# Designing a minibinder against a Hyphomicrobiales response regulator receiver

The target was a response regulator receiver from Hyphomicrobiales.

Target sequence: MRIGVDTSRTDNKRVFVVSGDEVTSAILTFMLTDGNETHELRDIEAAFEKGAEWKPDLLLVDAALVKAQGLSVLQDIAYRLPGAKVAIVVEEKDSGDAKTWVGAGAHAIIAHPLTIEAVRRQTDILLGRLSTKPKVQLFPRIPRTGSGV

Starting binder: MSSEFRRRLARERVREFRREFYRLRDEFRRAERSGSGSERAKEEIRRQQRRLIDELAEFLERYRRAQ

The two are predicted to dock like this:
């Protein structure tokens, strides 16, 4: 394992952030940096190339890329990156396509406006993580290890 | 104002956000490693990171609407 190996962590998952928009790519990466190994890719072909040598557990794919290539890209992802989960990041105005994309193979939809809670929750569900945190929180989802439990 | 100019400004802004965010992450890791900082200090760093994420999200909304 050449890159992304963290000897202090054994359960990091590999997440591809696939978007041609630098702002969207950055915010998703910031929201997911803790607890995951993220890799930003500008298009689907780059994701296939990277995934051939470094297999992802999850892809977050900007809806613009799915629209540009058509629904068959979801089948191509399933074939070329077997086992990877796929979430499509959509704008509110395009939420009407969500059922079509899920029917074609997407495992989840993440809608703008992007929030830390929504993005982390969907990612944790798709990666098979169970939240062990109590529902009672006074502040954001950062672990409460400093206040005891 | 041209769309190319807006994209350049957005890239510059994103680079600034990346610098600030990763500086705070490094500061948090240093505090965690040393064990001498209070849990309150670590919480404050995380709060600042969340504020940066919120600011970037607000910037993203304005940028998307201008296109």
């Amino acid at each position: 394992m050449r890159i992304g190996v963290d000897t202090s962590r054994t359960d990091n998952k590999r997440v591809f952030v696939v978007s041609g928009d630098e702002v969207t790519s950055a915010i998703l990466t910031f929201m997911l940096t803790d607890g995951n190994e993220t890799h930003e890719l500008r298009d689907i072909e780059a994701a296939f190339e990277k995934g051939a040598e470094w297999k992802p557990d999850l892809l977050l794919v900007d809806a613009a890329l799915v629209k540009a290539q058509g629904l068959s890209v979801l089948q191509d992802i399933a074939y070329r990156l077997p086992g990877a989960k796929v979430a499509i990041v959509v704008e509110e105005k395009d939420s009407g396509d969500a059922k079509t994309w899920v029917g074609a193979g997407a495992h989840a939809i993440i809608a703008h406006p992007l929030t830390i809670e929504a993005v982390r929750r969907q990612t944790d569900i798709l990666l098979g993580r169970l939240s062990t945190k109590p529902k009672v929180q006074l502040f954001p989802r950062i672990p409460r290890t400093g206040s005891g439990v | 104002m041209s769309s190319e100019f807006r994209r350049r400004l957005a890239r510059e802004r994103v680079r600034e956000f990346r610098r600030e965010f990763y500086r705070l992450r490094d500061e948090f890791r240093r505090a965690e490693r040393s064990g001498s900082g209070s849990e309150r200090a670590k919480e404050e760093i995380r709060r600042q990171q969340r504020r940066l994420i919120d600011e970037l999200a607000e910037f993203l909304e304005r940028y998307r609407r201008a296109q």

All structures and binding effects described here were computed, and none were measured.

## Around the target's Asp34 and Phe30

Round 1 made two changes to the binder, E32D and R46L. Glu32 in helix 1 had no lasting target contact, while Arg46 in helix 2 formed a salt bridge with target Asp34. The predicted verdict was an improved binder, which became the reference. Asp32 still touched nothing consistently, but Leu46 lay against target Arg2, and the repositioned binder also reached the target's Ile3, Gly4 and Val5. That extra packing may have outweighed the lost charge pair.

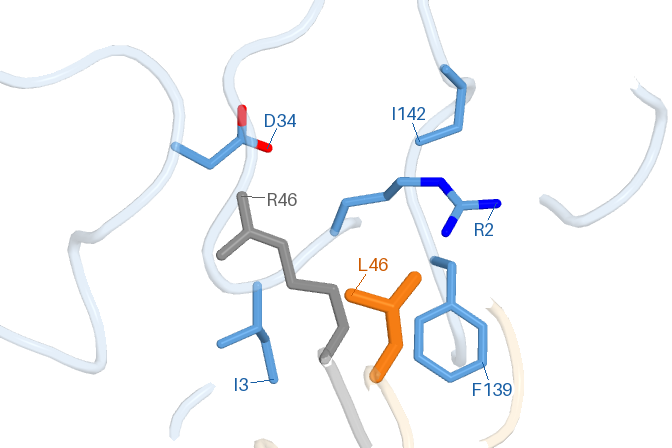
R46L near target Arg2, Ile3 and Asp34, with the old side chain gray, the new one orange and target residues blue. Only one of the repeated predictions is pictured each time, with dashes for its possible hydrogen bonds; some don't hold up in repeat predictions, and the text doesn't count them.

Round 2 tried L46F and R47H, replacing the leucine beside target Arg2 and an arginine with no stable partner. The pair was classed as affinity-reducing in the prediction. Phe46 met target Val136 instead, His47 found no partner, and the binder lost its contacts with target Gly4 and Val5. The larger ring may have drawn it away from that segment.

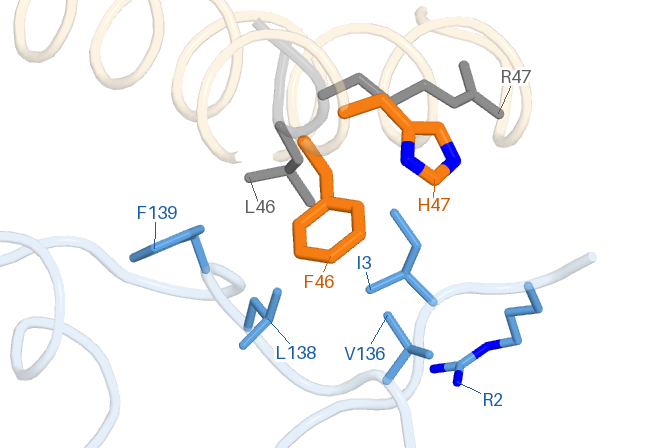
L46F and R47H with target Arg2, Ile3 and Val136.

Round 3 introduced R25K and L56A. Arg25 had only grazed target Gly4, and Leu56 had rested on target Val23 and Ile27. Predicted binding improved, and both changes entered the reference. Lys25 formed a salt bridge with target Asp34, while Ala56 sat against target Ile27 and Phe30. The renewed charge pair or a closer fit over the small alanine could have been responsible.

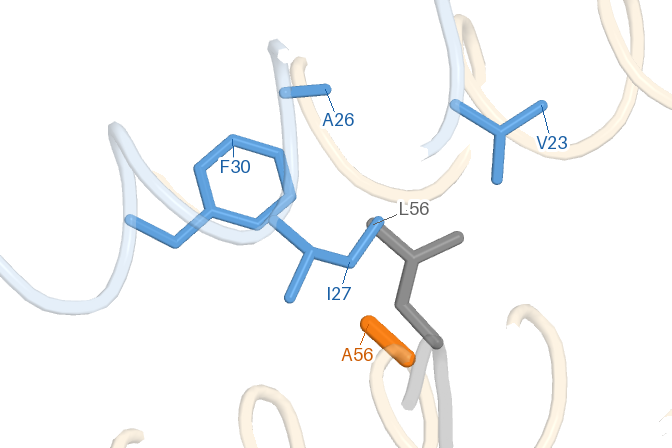
L56A with target Val23, Ala26, Ile27 and Phe30.

Round 4 combined F21Y and R50Y. Phe21 had lain against target Phe30 and Thr33, and Arg50 had touched target Ile116 and paired with Glu117. The model's verdict was a much impaired binder. Both tyrosines kept the packing, and Tyr50 hydrogen-bonded to Glu117. The binder moved, losing the salt bridge from its Arg64 to target Glu92, but the contacts did not clearly explain so large a drop.

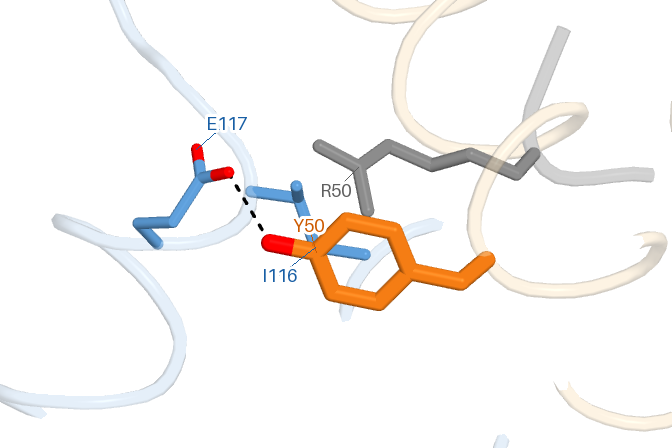
R50Y with target Ile116 and Glu117.

## Helix 1 opposite the target's Val23, Ala26 and Glu40

Round 5 tested V14I and R18L. Val14 had touched target Val23, while Arg18 had stretched over target Ala26 and Phe30 and paired with Glu40. This mutant was computed to be strongly affinity-reducing. Ile14 added contacts with Ala26 and Ile27, but Leu18 only brushed Phe30. Arginine offers both a long aliphatic stem and a terminal charge, and leucine probably could not replace that combination.

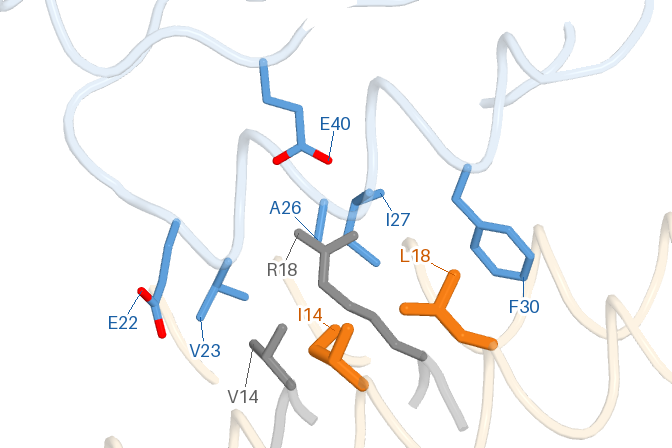
R18L and V14I with target Val23, Ala26, Ile27, Phe30 and Glu40.

Round 6 paired R18M with Y63F, changing the same arginine and a helix 2 tyrosine that rested on target Val23. With these introduced, predicted binding fell sharply. Met18 kept only Phe30, and Phe63 stayed on Val23. Binder Arg50 and Ile53 lost target Ile116 and Met31, respectively, suggesting that the disturbance spread across the interface.

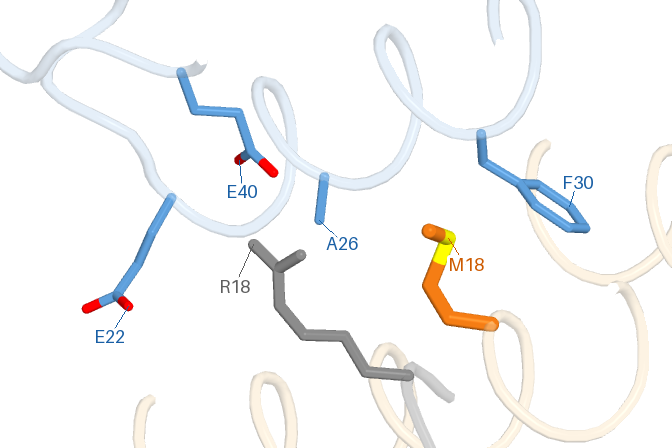
R18M with target Ala26, Phe30 and Glu40.

Round 7 brought R18L together with R64Q. Arg18 had been the partner of target Glu40, and Arg64 had paired with target Glu92 and leaned on His112. The variant was predicted to be a far poorer binder. Leu18 touched Phe30, and Gln64 kept His112 and hydrogen-bonded to target Thr24. A neutral hydrogen bond was probably little compensation for the missing salt bridges.

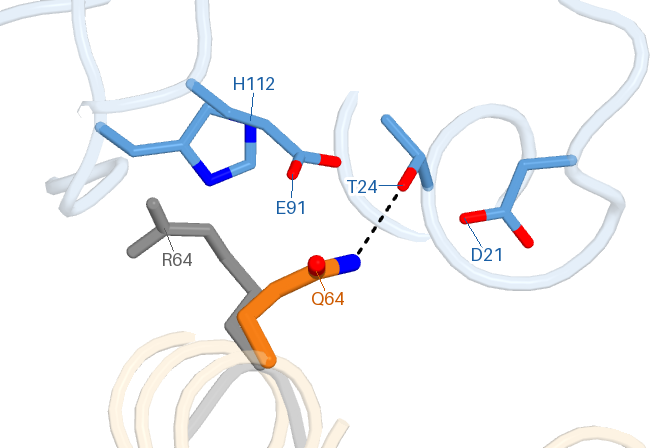
R64Q with target Asp21, Thr24, Glu91 and His112, the old binder overlaid on the new pose.

Round 8 combined R18L with L46N. Unlike Arg18 on target Ala26, Phe30 and Glu40, Leu46 no longer had a regular contact in the reference. The computed classification was strongly affinity-reducing. Leu18 retained only Phe30, Asn46 engaged nothing, and the binder's Asp54 ended up near the like-charged target Glu117. With position 46 idle before and after, losing Arg18 was the likelier cause.

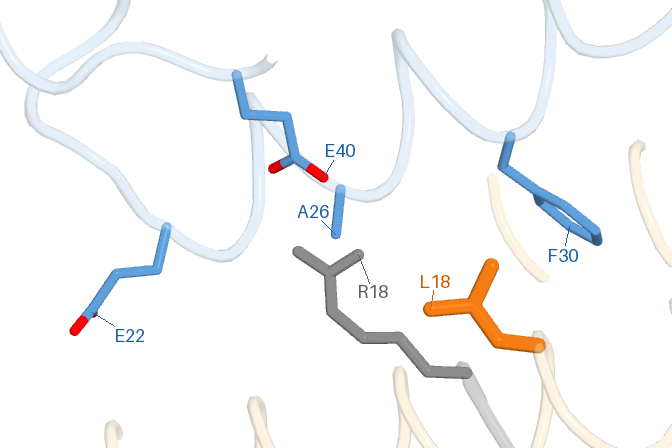
R18L with target Ala26, Phe30 and Glu40.

## Both helices across the target's hydrophobic patch

Round 9 made L46W and A56M, enlarging the unengaged leucine and the alanine against target Ile27 and Phe30. The forecast for binding was a large impairment. Trp46 touched target Gly4 and Val5 and hydrogen-bonded to the Gly4 backbone, while Met56 added target Ala26. However, the salt bridge between binder Lys25 and target Asp34 broke. The extra bulk may have forced a less favorable seating.

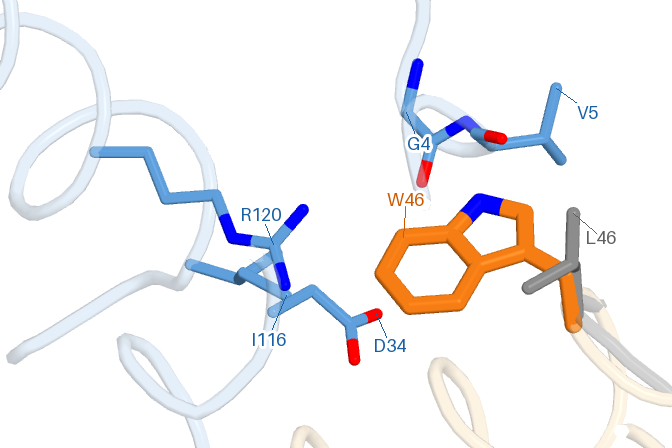
L46W with target Gly4, Val5 and Asp34, the old binder overlaid on the new pose.

Round 10 tried R18N and R64L, removing the arginines paired with target Glu40 and Glu92. The predicted result was a much weaker binder. Asn18 scarcely reached target Phe30, and Leu64 only skimmed the target's Asp21, Thr24, Glu91 and His112. Asparagine was probably too short, and leucine poorly matched to such polar surroundings.

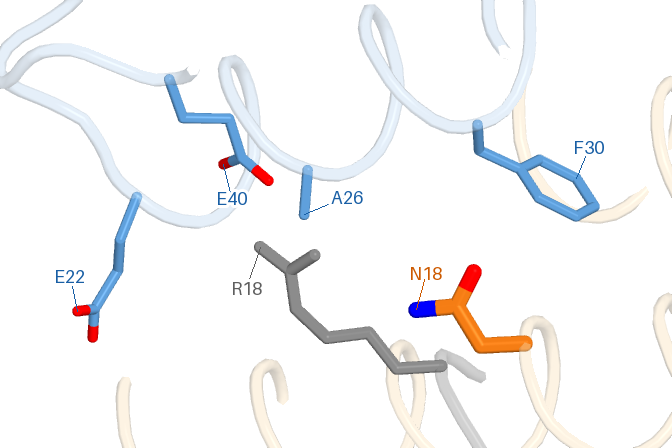
R18N with target Ala26, Phe30 and Glu40.

Round 11 introduced F21T and E61Q. Phe21 had covered target Phe30 and Thr33, and Glu61 had sat close to the like-charged target Glu92. The model classed the pair as strongly affinity-reducing. Thr21 kept only Phe30, Gln61 touched target Pro113, and binder Lys25 lost target Asp34. Any relief of repulsion seemed outweighed, perhaps by losing the aromatic ring.

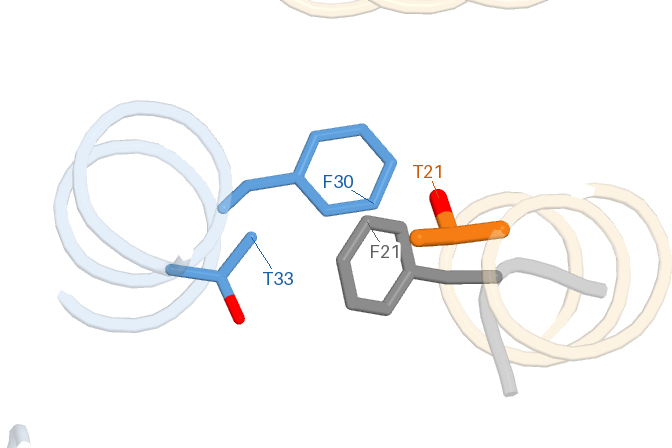
F21T with target Phe30 and Thr33.

Round 12 tested R18W and R50L. Arg18 had spanned target Ala26, Phe30 and Glu40, and Arg50 target Ile116 and Glu117. Binding was expected to suffer greatly. Trp18 lay across target Thr29, Phe30 and Thr33, while Leu50 made no lasting contact. Added hydrophobic surface apparently could not replace the reach and charge of the arginines.

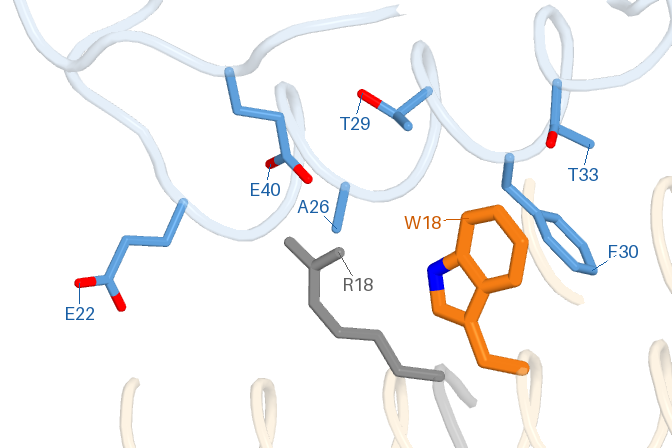
R18W with target Thr29, Phe30, Thr33 and Glu40.

Round 13 paired I53V with R64H. Ile53 had touched target Phe30, Met31 and Ile116, and Arg64 target Glu92 and His112. The computed verdict was a severely impaired binder. Val53 no longer reached Ile116, and His64 hydrogen-bonded to target Asp21 and Glu91. Both thinner hydrophobic packing and the loss of a full positive charge could have contributed.

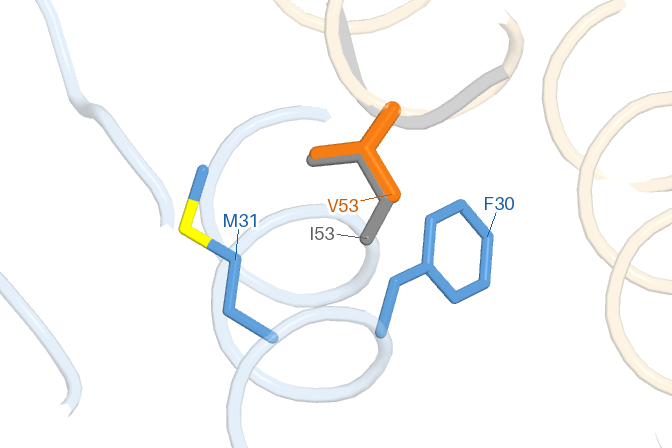
I53V with target Phe30 and Met31, the old binder overlaid on the new pose.

Round 14 made A57W and R64N. Ala57 had lightly touched target Ile27, Met31 and Leu114, while Arg64 had paired with target Glu92. The prediction was strongly affinity-reducing. The binder could not be placed reliably, so no new contacts could be trusted. Tryptophan may simply have been too large for the space an alanine had occupied.

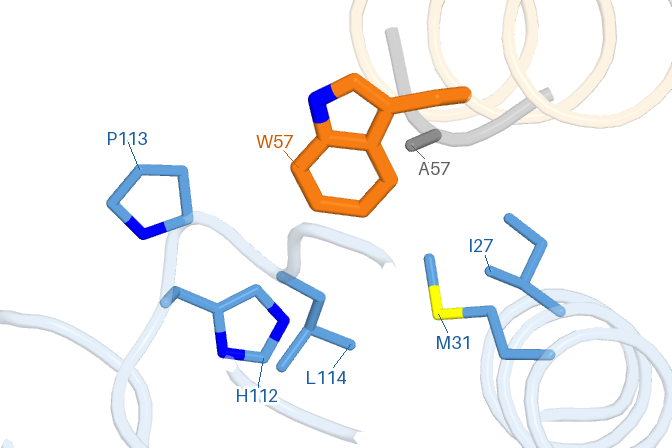
A57W with target Ile27, Met31 and Leu114.

## The target's Val23, Glu117 and Asp34 edges

Round 15 combined A10G with R50Y. Ala10 had grazed target Val23, and Arg50 had contacted target Ile116 and Glu117. Predicted binding was essentially unchanged, and the reference stayed. Gly10 still skimmed Val23, while Tyr50 kept Ile116 and hydrogen-bonded to target Arg120. The Glu117 salt bridge therefore looked dispensable, and R50Y alone was unlikely to explain round 4.

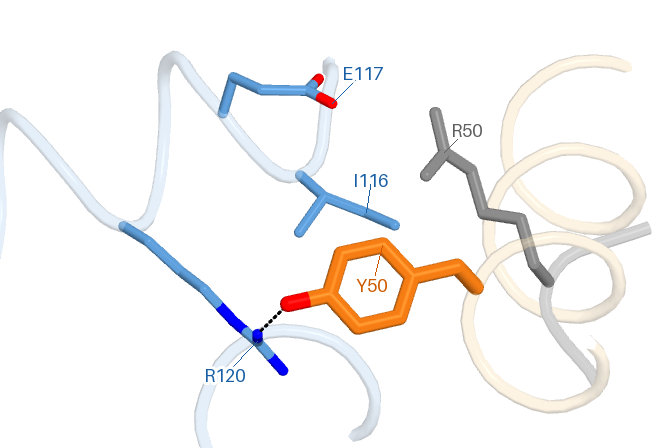
R50Y with target Ile116, Glu117 and Arg120.

Round 16 tried R18N and Y63L, replacing the arginine over target Ala26, Phe30 and Glu40 and the tyrosine on target Val23. The modelled outcome was a far weaker binder. Leu63 kept Val23, but Asn18 hardly met Phe30, and binder Arg64 lost target Glu92. This again pointed to Arg18, although it was never changed alone.

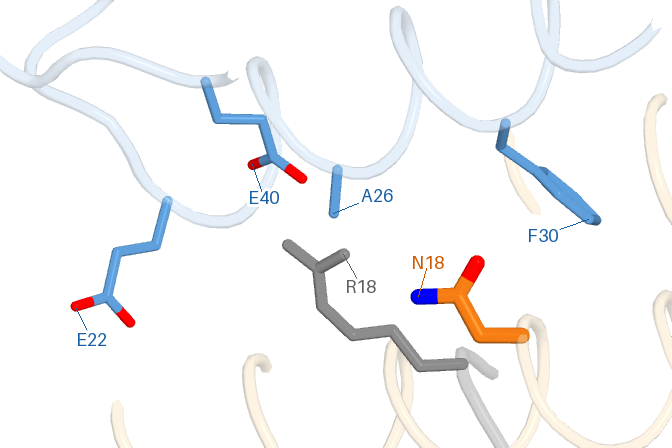
R18N with target Ala26, Phe30 and Glu40.

Round 17 introduced K25R and E61D. Lys25 had paired with target Asp34, and Glu61 had been near target Glu92. This mutant was predicted to reduce affinity. Arg25 only brushed target Val5 and Thr33, while Asp61 touched target Pro113 and remained near Glu92. Both changes preserved charge, yet the salt bridge vanished, suggesting that lysine's geometry suited Asp34 better.

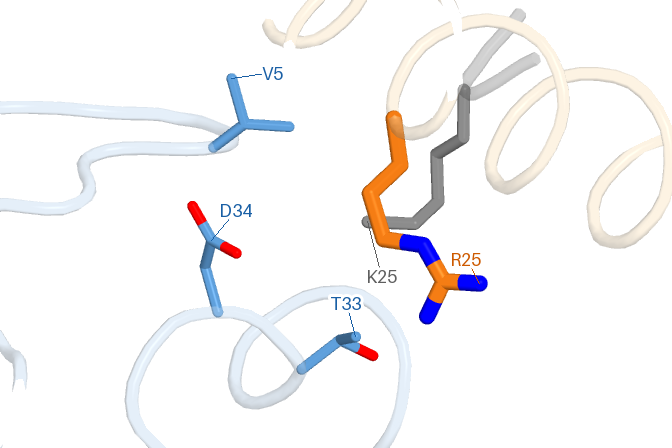
K25R with target Val5, Thr33 and Asp34.

## The target's Phe30, Met31 and Ile116

Round 18 tested F21Y and I53L. Phe21 had rested on target Phe30 and Thr33, and Ile53 on target Phe30, Met31 and Ile116. The predicted effect on binding was an improvement, making this the reference. Tyr21 kept its packing and hydrogen-bonded to target Asp34 and the Gly4 backbone, while Leu53 exchanged Met31 for target Ile3. In the new orientation, binder Arg7 paired with target Glu22, and Arg18 gave up Ala26 and Glu40. Tyr21 had not made these hydrogen bonds in round 4, so its value may have depended on the accompanying leucine.

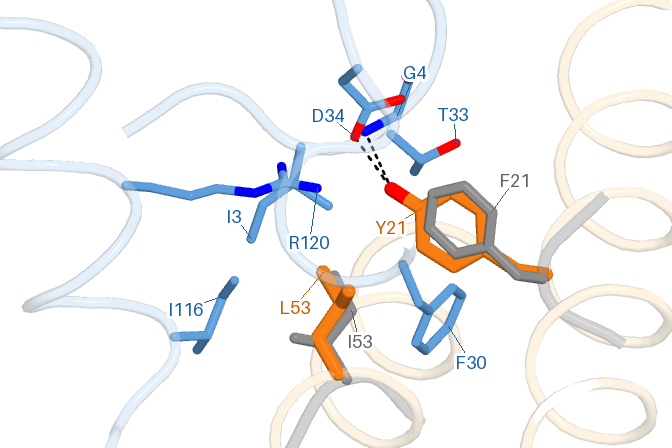
F21Y and I53L with target Ile3, Gly4, Phe30, Asp34 and Ile116, the old binder overlaid on the new pose.

Round 19 made V14K and A57L. Val14 now lay against target Ala26 and Ile27, and Ala57 lightly touched target Met31 and Leu114 through Ile116. The computed verdict was a greatly impaired binder. Lys14 paired with target Glu40 but lost Ile27, and Leu57 pressed against Ile27 and all its former neighbors. The binder's Arg7, Tyr21 and Tyr22 lost their bonds to target Glu22, Gly4 and Thr33, respectively. The larger side chains probably displaced helix 1.

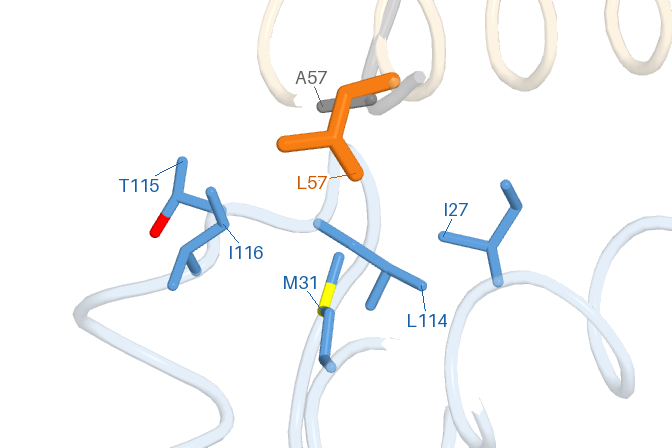
A57L with target Ile27, Met31, Leu114, Thr115 and Ile116, the old binder overlaid on the new pose.

## The whole interface

The best design came from round 18 and carried F21Y, R25K, E32D, R46L, I53L and L56A. It was predicted to bind far better than the starting binder, with a confidently modelled interface.

Final binder: MSSEFRRRLARERVREFRREYYRLKDEFRRADRSGSGSERAKEEILRQQRRLLDEAAEFLERYRRAQ

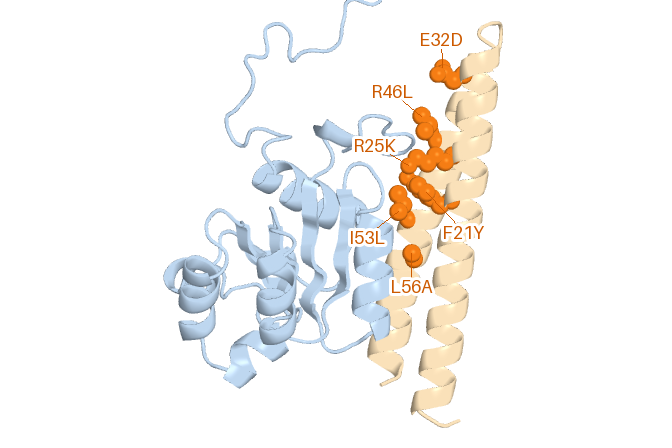
The final complex, with the target pale blue, the binder pale orange and side chains that differ from the start as orange spheres.

The predictions favored a closely fitted hydrophobic center. Binder Phe17, Arg18, Tyr21, Leu53 and Ala56 surrounded target Phe30, with Leu53 also reaching Ile3 and Ile116. Binder Ala10, Val14, Leu60 and Tyr63 covered the target's Val23 to Ile27 stretch. Alanine appeared to suit binder positions 56 and 57, while position 53 favored a full-sized aliphatic residue.

At the rim, the models favored positive charges facing the target's acids: binder Arg7 and Arg11 at Glu22, Lys25 at Asp34, and Arg64 at Glu91. Binder Tyr21 added hydrogen bonds to target Gly4 and Asp34, Tyr22 to Thr33, and Glu61 to His112 and the Leu114 backbone. Binder position 50 appeared to accept arginine or tyrosine against target Ile116.

The predictions argued against bulk at binder positions 46, 56 and 57, shrinking positions 21 or 53, and replacing Arg18 or Arg64. Arg18 may have mattered for its shape as well as its charge, since the best design kept it on target Phe30 without the Glu40 salt bridge. Because every change came with a partner, these preferences remained inferences, but they favored preserving the overall fit over adding local contacts.